The target was a DUF2442 domain-containing protein from Phormidesmis.

Target sequence: MLATKPITTLIESVSYEAKGRCFEISLDNGSKLLVPVDLLVMELWEDGQLKAVPRPTDAQLSTVQVWSGGRSIDIDCIKQNFGLEQLLRAVAS

Starting nanobody (VHH), numbered sequentially along the chain: QVQLQESGGGLVQTGGSLRLSCKASGRTSDVYIMAWSRQAPGKQREFVASILLSDGSTYYSGSVKGRFTVSRDNAKETVYLQMNDLKPEDSAVYYCAAEGYWDYPGTLLYLIYWGRGTQVTVSS

Modelled complex:
């Protein structure tokens, strides 16, 4: 796990691509990242426990937006957020 | 856990200014970003501004850039949002957020703690 924030690039845009059930993320360095939703851990941290999030619908995933000035993406309706370091780690594993 | 308390909301005329404050308490050493978001009735919550606590770097949504300024106090316990040239479309509940990475068994989580919100109403 990264203890500090070594990444200097930022998320410029994000969209949900329902055909592949993935997020398409454009970075400010010109790169694109395709993140399959199923690679992301979708749990809600409550009262010292992780609770399962029901499998999100295409409609829910389509509300994804850039957050924290490009350091994360947010899906408010299911209370899920993914930092850029987390997204990169997911696709590199 | 982190607790957040916003203040400074109220009623203001178009073109006016307000300054919001957010005090963070609890386990604040893990917080890496303090941010502001807002939500108007019937709309999705919208990112407004953020500040990276390590170096003070700031980020703004396009809708507020040039009009709003996010800042922090020296102790990094309080974050401010200076809102100038306010417009009716800026009316919303403004939420403070504390954000960071958390390493939980075999995974990396990005967590956001939310304040209770403060109402800003801009009259035309």
């Amino acid at each position: 796990m990264l203890a500090t924030k070594p990444i200097t690039t930022l998320i410029e845009s994000v969209s949900y691509e329902a055909k592949g059930r993935c997020f398409e993320i454009s970075l400010d360095n010109g790169s694109k990242l395709l993140v399959p939703v199923d690679l992301l851990v979708m749990e809600l941290w409550e009262d010292g426990q992780l609770k399962a999030v029901p499998r999100p619908t295409d409609a829910q995933l389509s509300t994804v937006q850039v957050w924290s000035g490009g350091r994360s993406i947010d899906i408010d309706c299911i209370k899920q957020n993914f930092g850029l370091e987390q997204l990169l780690r997911a696709v590199a594993s | 856990q982190v607790q957040l308390q916003e203040s400074g909301g109220g009623l203001v005329q178009t073109g006016g200014s307000l300054r919001l404050s957010c005090k963070a308490s609890g386990r604040t050493s893990d917080v890496y970003i303090m941010a502001w978001s807002r939500q108007a009735p019937g709309k999705q919550r919208e990112f407004v501004a953020s500040i990276l606590l390590s170096d003070g770097s700031t980020y703004y949504s396009g809708s507020v850039k040039g009009r709003f300024t996010v800042s922090r106090d020296n102790a990094k316990e309080t974050v401010y949002l200076q809102m100038n040239d306010l417009k009716p479309e800026d009316s919303a509940v403004y939420y403070c957020a504390a954000e960071g990475y958390w390493d939980y068994p075999g995974t990396l989580l990005y967590l956001i703690y939310w304040g209770r919100g403060t109402q800003v109403t801009v009259s035309s």

All structures and outcomes described here came from computational prediction, and none was confirmed by experiment.

The first round put methionine in place of the binder's Leu109, a CDR3 residue that only grazed the target's Leu50 and Gln86. The variant's predicted binding paralleled that of the starting design, which remained the baseline. Methionine brushed the target's Val41, Glu43 and Gln86, apparently exchanging one marginal fit for another.

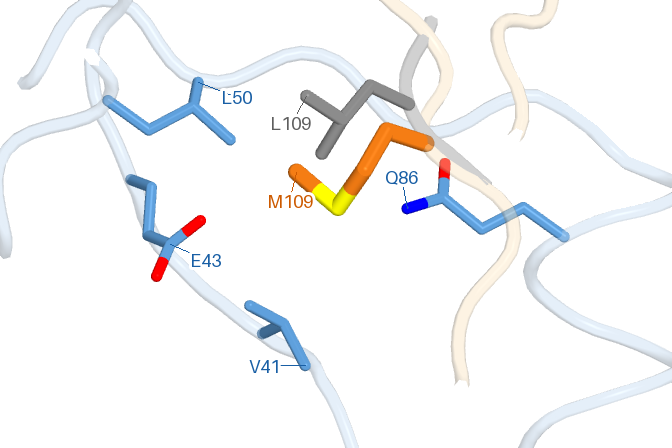
Methionine in place of Leu109 near the target's Val41, Glu43, Leu50 and Gln86, with the old side chain gray, the new one orange and target residues blue. In every panel, a dashed line is a polar contact in that particular model; the description keeps to bonds found in a majority of the models.

The second round combined methionine in place of Leu109 with arginine in place of Leu111, a CDR3 residue in light contact with the target's Trp45. Once both were introduced, the nanobody became a tighter binder in the prediction, and the pair entered the baseline. Arg111 formed a salt bridge with the target's Glu43 and lay against Trp45, while Met109 settled onto Val41 and Glu43. Since methionine alone had been neutral, the gain probably came from the new charge pair, perhaps with help from the methionine.

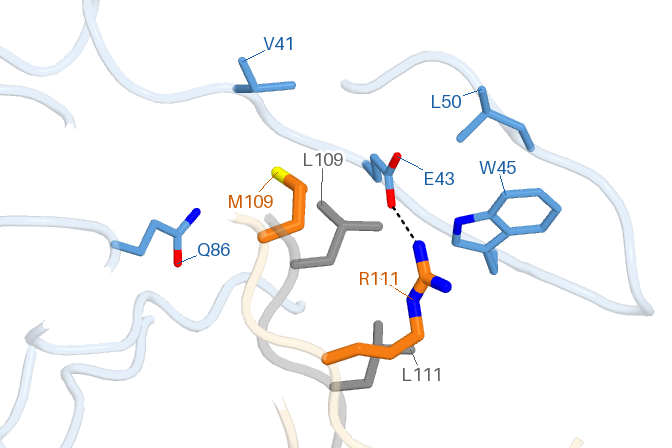
Methionine in place of Leu109 and arginine in place of Leu111, with the target's Val41, Glu43 and Trp45.

The third round placed phenylalanine at the binder's Tyr110, in CDR3, which rested on the target's Ser72, Asn81, Phe82 and Gly83 and made a backbone hydrogen bond to Gln86. Against the baseline, the variant lost on predicted affinity. Phenylalanine kept all these contacts, so they did not explain the loss, although the hydroxyl may have suited this partly polar surface.

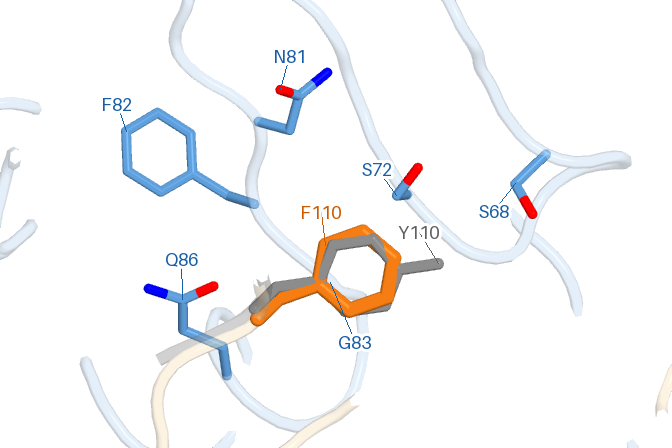
Phenylalanine in place of Tyr110, with the target's Ser72, Asn81, Phe82, Gly83 and Gln86.

The fourth round changed two CDR3 residues, with phenylalanine in place of Tyr101 and arginine in place of Tyr104. Tyr101 had lain against the target's Gly83 and Glu85 and hydrogen-bonded to the backbone of Leu84 and Glu85, whereas Tyr104 merely skimmed Val41 and Glu43. Predicted binding worsened, and the variant could not be placed reliably on the target. Removal of the hydrogen-bonding hydroxyl at 101 was a plausible cause, but this round could not separate the two substitutions.

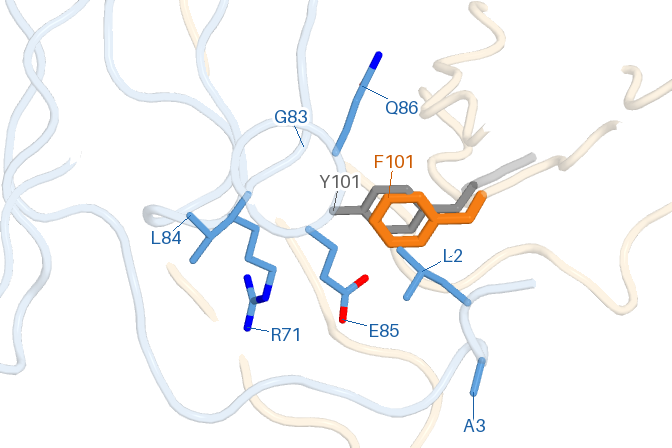
Phenylalanine in place of Tyr101, with the target's Gly83, Leu84, Glu85 and Gln86.

In the fifth round, lysine stood in place of the binder's Leu108, a CDR3 residue seated against Glu85 and Arg89 on a target helix. The substitution was predicted to make a looser binder than the baseline. Lysine found no stable partner, and the binder's Tyr101 lost its contacts with Gly83 and Glu85 and its hydrogen bond to Leu84. A flexible, charged side chain seemed a poor replacement for leucine's compact nonpolar surface, even with a glutamate available.

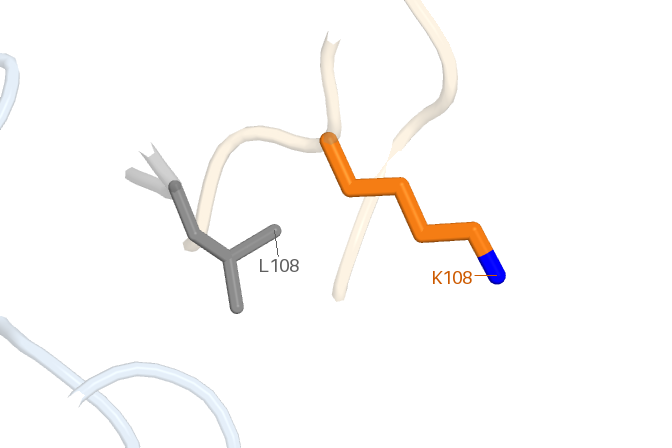
Lysine in place of Leu108, with the old binder laid onto the new pose and no target residue near enough to draw.

The sixth round introduced tryptophan in place of the binder's Tyr59, a CDR2 residue lying over Gly69 in a target loop. Carrying it, the binder formed a stronger modelled interaction than the baseline, and Trp59 was retained. It covered the same glycine, whose lack of a side chain exposes backbone that a broader ring may cover more fully. The binder's Arg45 also regained contact with the target's Trp67, though it had done so in the third round without a net benefit.

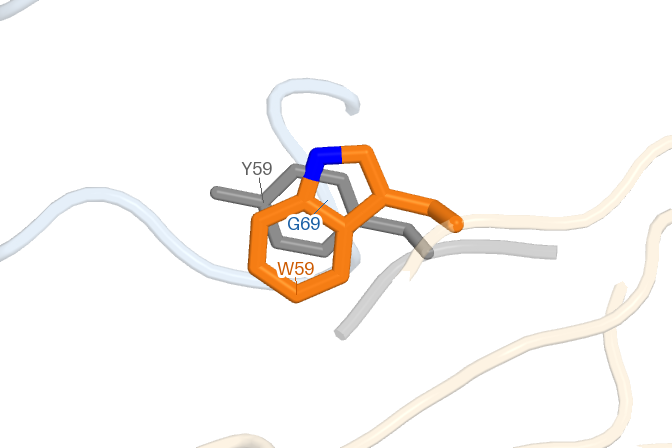
Tryptophan in place of Tyr59, with the target's Gly69.

The seventh round paired isoleucine in place of Leu52, a CDR2 residue at the fringe of the target's Arg71, with phenylalanine in place of the binder's Arg111, the partner of Glu43. The variant's predicted binding fell far below the baseline, and no dependable binding mode emerged. Phenylalanine could not have kept the salt bridge, although the altered branching at 52 may also have contributed.

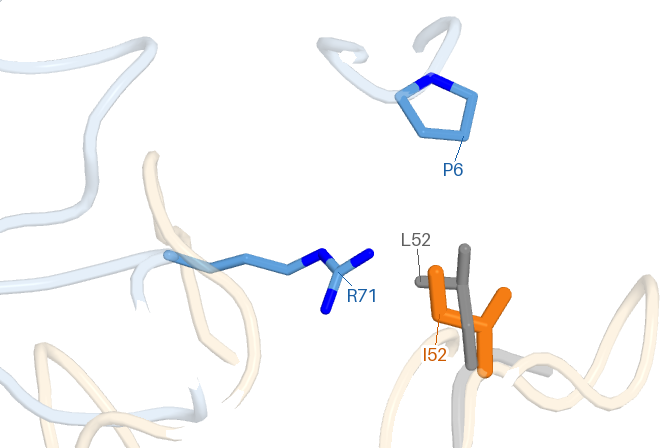
Isoleucine in place of Leu52 near the target's Pro6 and Arg71, with the variant laid onto the earlier design's pose.

The eighth round put serine in place of the binder's Met109, which leaned on the target's Val41 and Glu43. Once serine was introduced, the nanobody became a much weaker binder in the model. Serine only just reached the target's Glu43 and Gln86, and new contacts elsewhere, including one from the binder's Thr107 to Val41, did not compensate. Given the earlier tie between leucine and methionine, the position appeared to need nonpolar bulk.

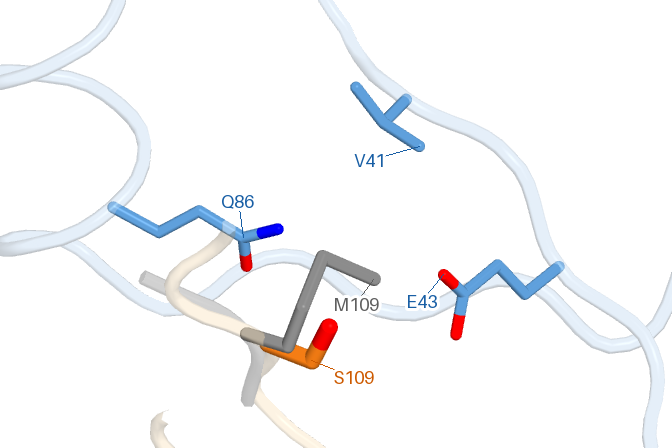
Serine in place of Met109, with the target's Val41, Glu43 and Gln86.

In the ninth round, tyrosine was set in place of the binder's Ile112, in CDR3, which sat against Asn81 on a target strand. The variant lost heavily to the baseline on predicted affinity, and its position on the target became uncertain. The site may have had too little room for an aromatic ring.

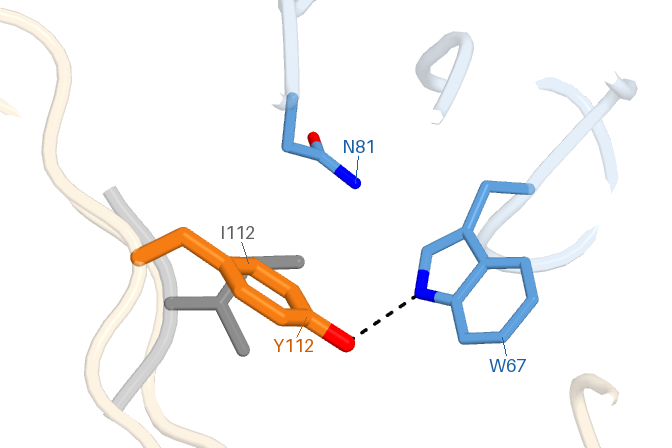
Tyrosine in place of Ile112, with the target's Trp67 and Asn81.

The tenth round examined glycine in place of the binder's Tyr110, whose ring spanned the target's Ser72, Asn81, Phe82 and Gly83. Computed binding worsened sharply, leaving no trustworthy arrangement of the complex. Glycine removed the whole side chain and probably loosened the loop as well. Together with the milder loss for phenylalanine, this suggested that both ring and hydroxyl mattered.

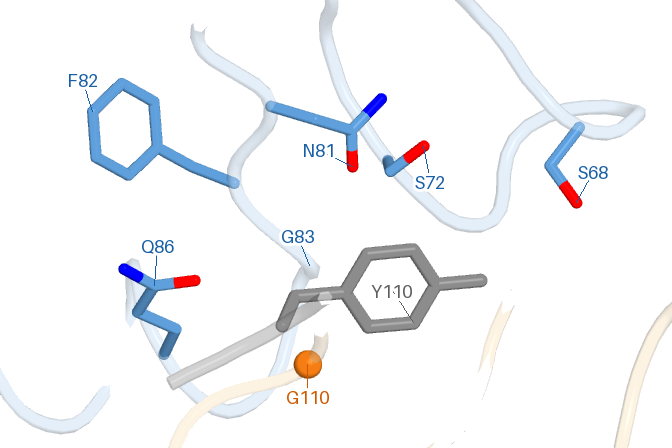
Glycine in place of Tyr110, with the target's Ser72, Asn81, Phe82 and Gly83.

The eleventh round brought glycine in place of Asp30, in CDR1, and phenylalanine in place of Leu108, in CDR3. The aspartate had scarcely met the target's Met1, while the leucine lay against Glu85 and Arg89. The pair was predicted to make a far looser binder, which the model could not position with confidence. A rigid ring against the helix or a more flexible CDR1 could have been responsible.

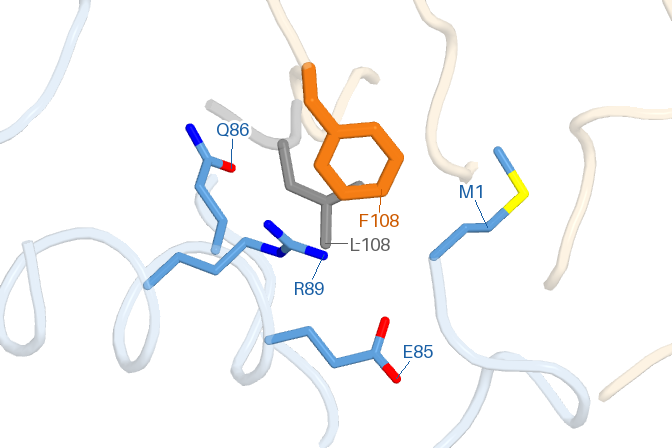
Phenylalanine in place of Leu108, with the target's Glu85, Gln86 and Arg89.

The twelfth round used arginine in place of Ile33, a CDR1 residue resting on the target's Arg71, and phenylalanine in place of the binder's Trp59, which covered Gly69. Carrying both, the binder formed a far weaker predicted interaction than the baseline, with no reliable placement. Repulsion between the two arginines and reduced coverage of the glycine were both credible causes, and neither was isolated.

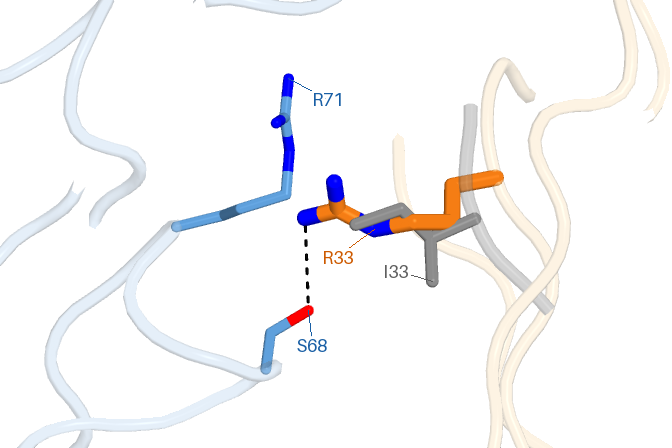
Arginine in place of Ile33, with the target's Ser68 and Arg71.

The thirteenth round put tyrosine in place of the binder's Leu108, again at the contact with the target's Glu85 and Arg89. The variant underperformed the baseline in predicted binding. Tyrosine reached the same two residues, so the contacts offered no clear explanation. With the lysine and phenylalanine variants, the result suggested that leucine's size and shape suited this helix.

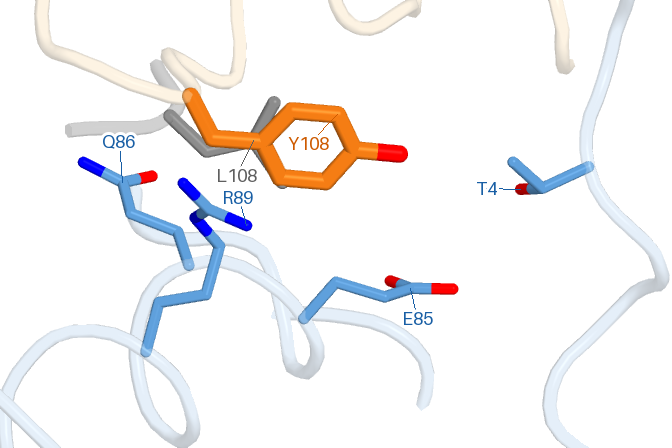
Tyrosine in place of Leu108, with the target's Glu85, Gln86 and Arg89.

The fourteenth round combined asparagine in place of the binder's Leu52, which grazed the target's Arg71, with proline in place of the binder's Ile112, which touched Asn81. With these introduced, the nanobody was predicted to bind much more weakly, and its docking was unresolved. Proline may have distorted the end of CDR3, or asparagine may have been too polar for its site.

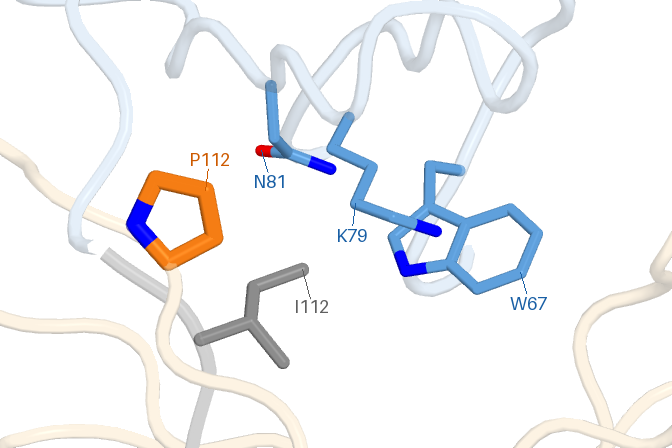
Proline in place of Ile112, with the target's Trp67, Lys79 and Asn81.

The fifteenth round tested phenylalanine in place of the binder's Tyr101 on its own. The tyrosine contacted the target's Gly83, Glu85 and Gln86 and hydrogen-bonded to the backbone of Leu84 and Glu85. Against the baseline, the variant lost by a wide margin on predicted affinity, and no convincing complex was obtained. Because only the hydroxyl had been removed, its bonds to the backbone of the target helix were probably a key anchor.

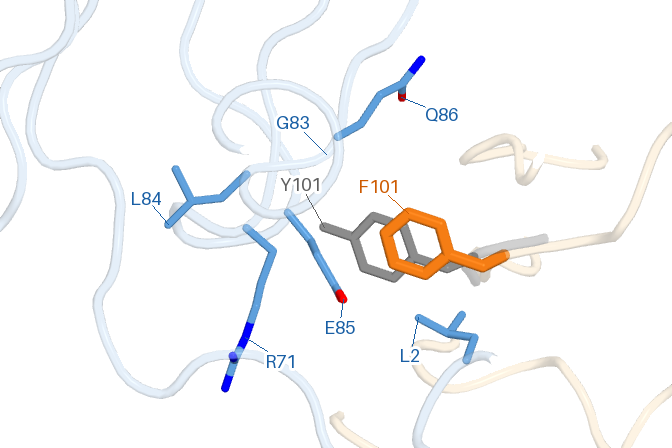
Phenylalanine in place of Tyr101, with the target's Gly83, Leu84, Glu85 and Gln86.

The sixteenth round introduced leucine in place of Tyr32, a CDR1 residue lying against the target's Arg71, and glutamine in place of the binder's Arg111, which paired with Glu43. Predicted binding deteriorated greatly, and the binder's orientation could not be established. Both an aromatic partner for Arg71 and the charge facing Glu43 had been removed, so either loss could have accounted for the result.

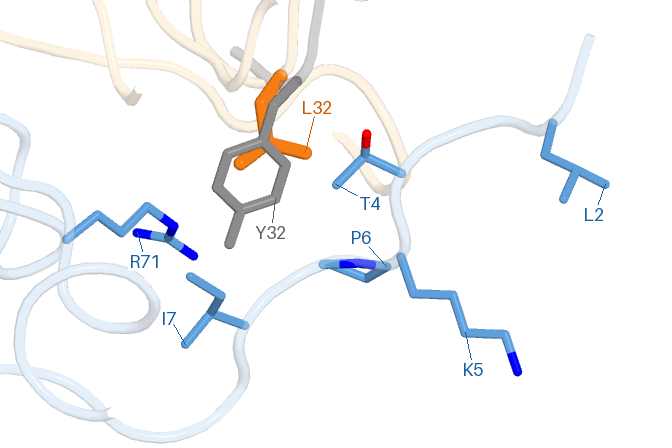
Leucine in place of Tyr32, with the target's Pro6, Ile7 and Arg71.

The seventeenth round placed leucine at the binder's Ile33, which rested on the target's Arg71, and threonine at the binder's Tyr104, which hardly reached Glu43. The pair was predicted to make a tighter binder and became the baseline. Leu33 only skimmed the target's Ser68 and Arg71, and Thr104 made no lasting contact, so the contacts did not account for the gain, nor could either substitution be credited alone.

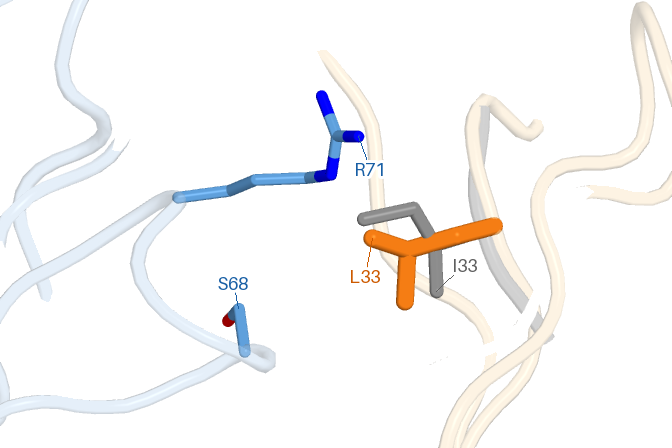
Leucine in place of Ile33, with the target's Ser68 and Arg71.

This design, carrying Leu33, Trp59, Thr104, Met109 and Arg111, was the best overall. Its predicted binding far exceeded that of the starting nanobody, although the modelled interface was only moderately confident.

Final sequence: QVQLQESGGGLVQTGGSLRLSCKASGRTSDVYLMAWSRQAPGKQREFVASILLSDGSTWYSGSVKGRFTVSRDNAKETVYLQMNDLKPEDSAVYYCAAEGYWDTPGTLMYRIYWGRGTQVTVSS

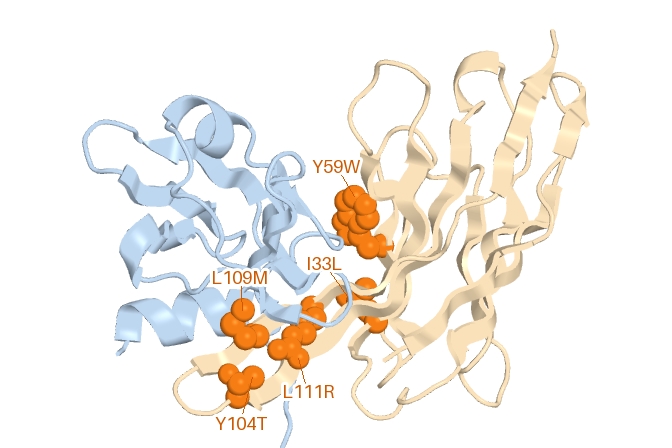
The final complex, with the target pale blue, the binder pale orange and the side chains that differ from the start shown as orange spheres.

The predictions favored an interface carried mainly by CDR3. Tyrosine was preferred at binder position 101, to hydrogen-bond to the backbone of the target's Leu84 and Glu85, and at 110, to cover Ser72 and Asn81 to Gly83. They also favored leucine at 108 against the helix, a sizeable nonpolar side chain at 109 by Val41, arginine at 111 opposite Glu43, isoleucine at 112 on Asn81 and tryptophan at 59 over Gly69.

Other contacts in the final model were not tested individually. The framework residues Ser37, Arg45, Phe47 and Trp114 gathered around the target's Trp67, and the binder's Tyr32 and Leu52 met Arg71. The binder's Glu99 hydrogen-bonded to Ser68, and its Asp103 formed a salt bridge with Arg89.

The predictions argued against removing either tyrosine hydroxyl at 101 or 110, shrinking 109 or 110, placing lysine or a ring at 108, and enlarging 112. Less certainly, because the evidence came from paired substitutions, they disfavored losing the positive charge at 111 or adding one at 33, beside the target's Arg71.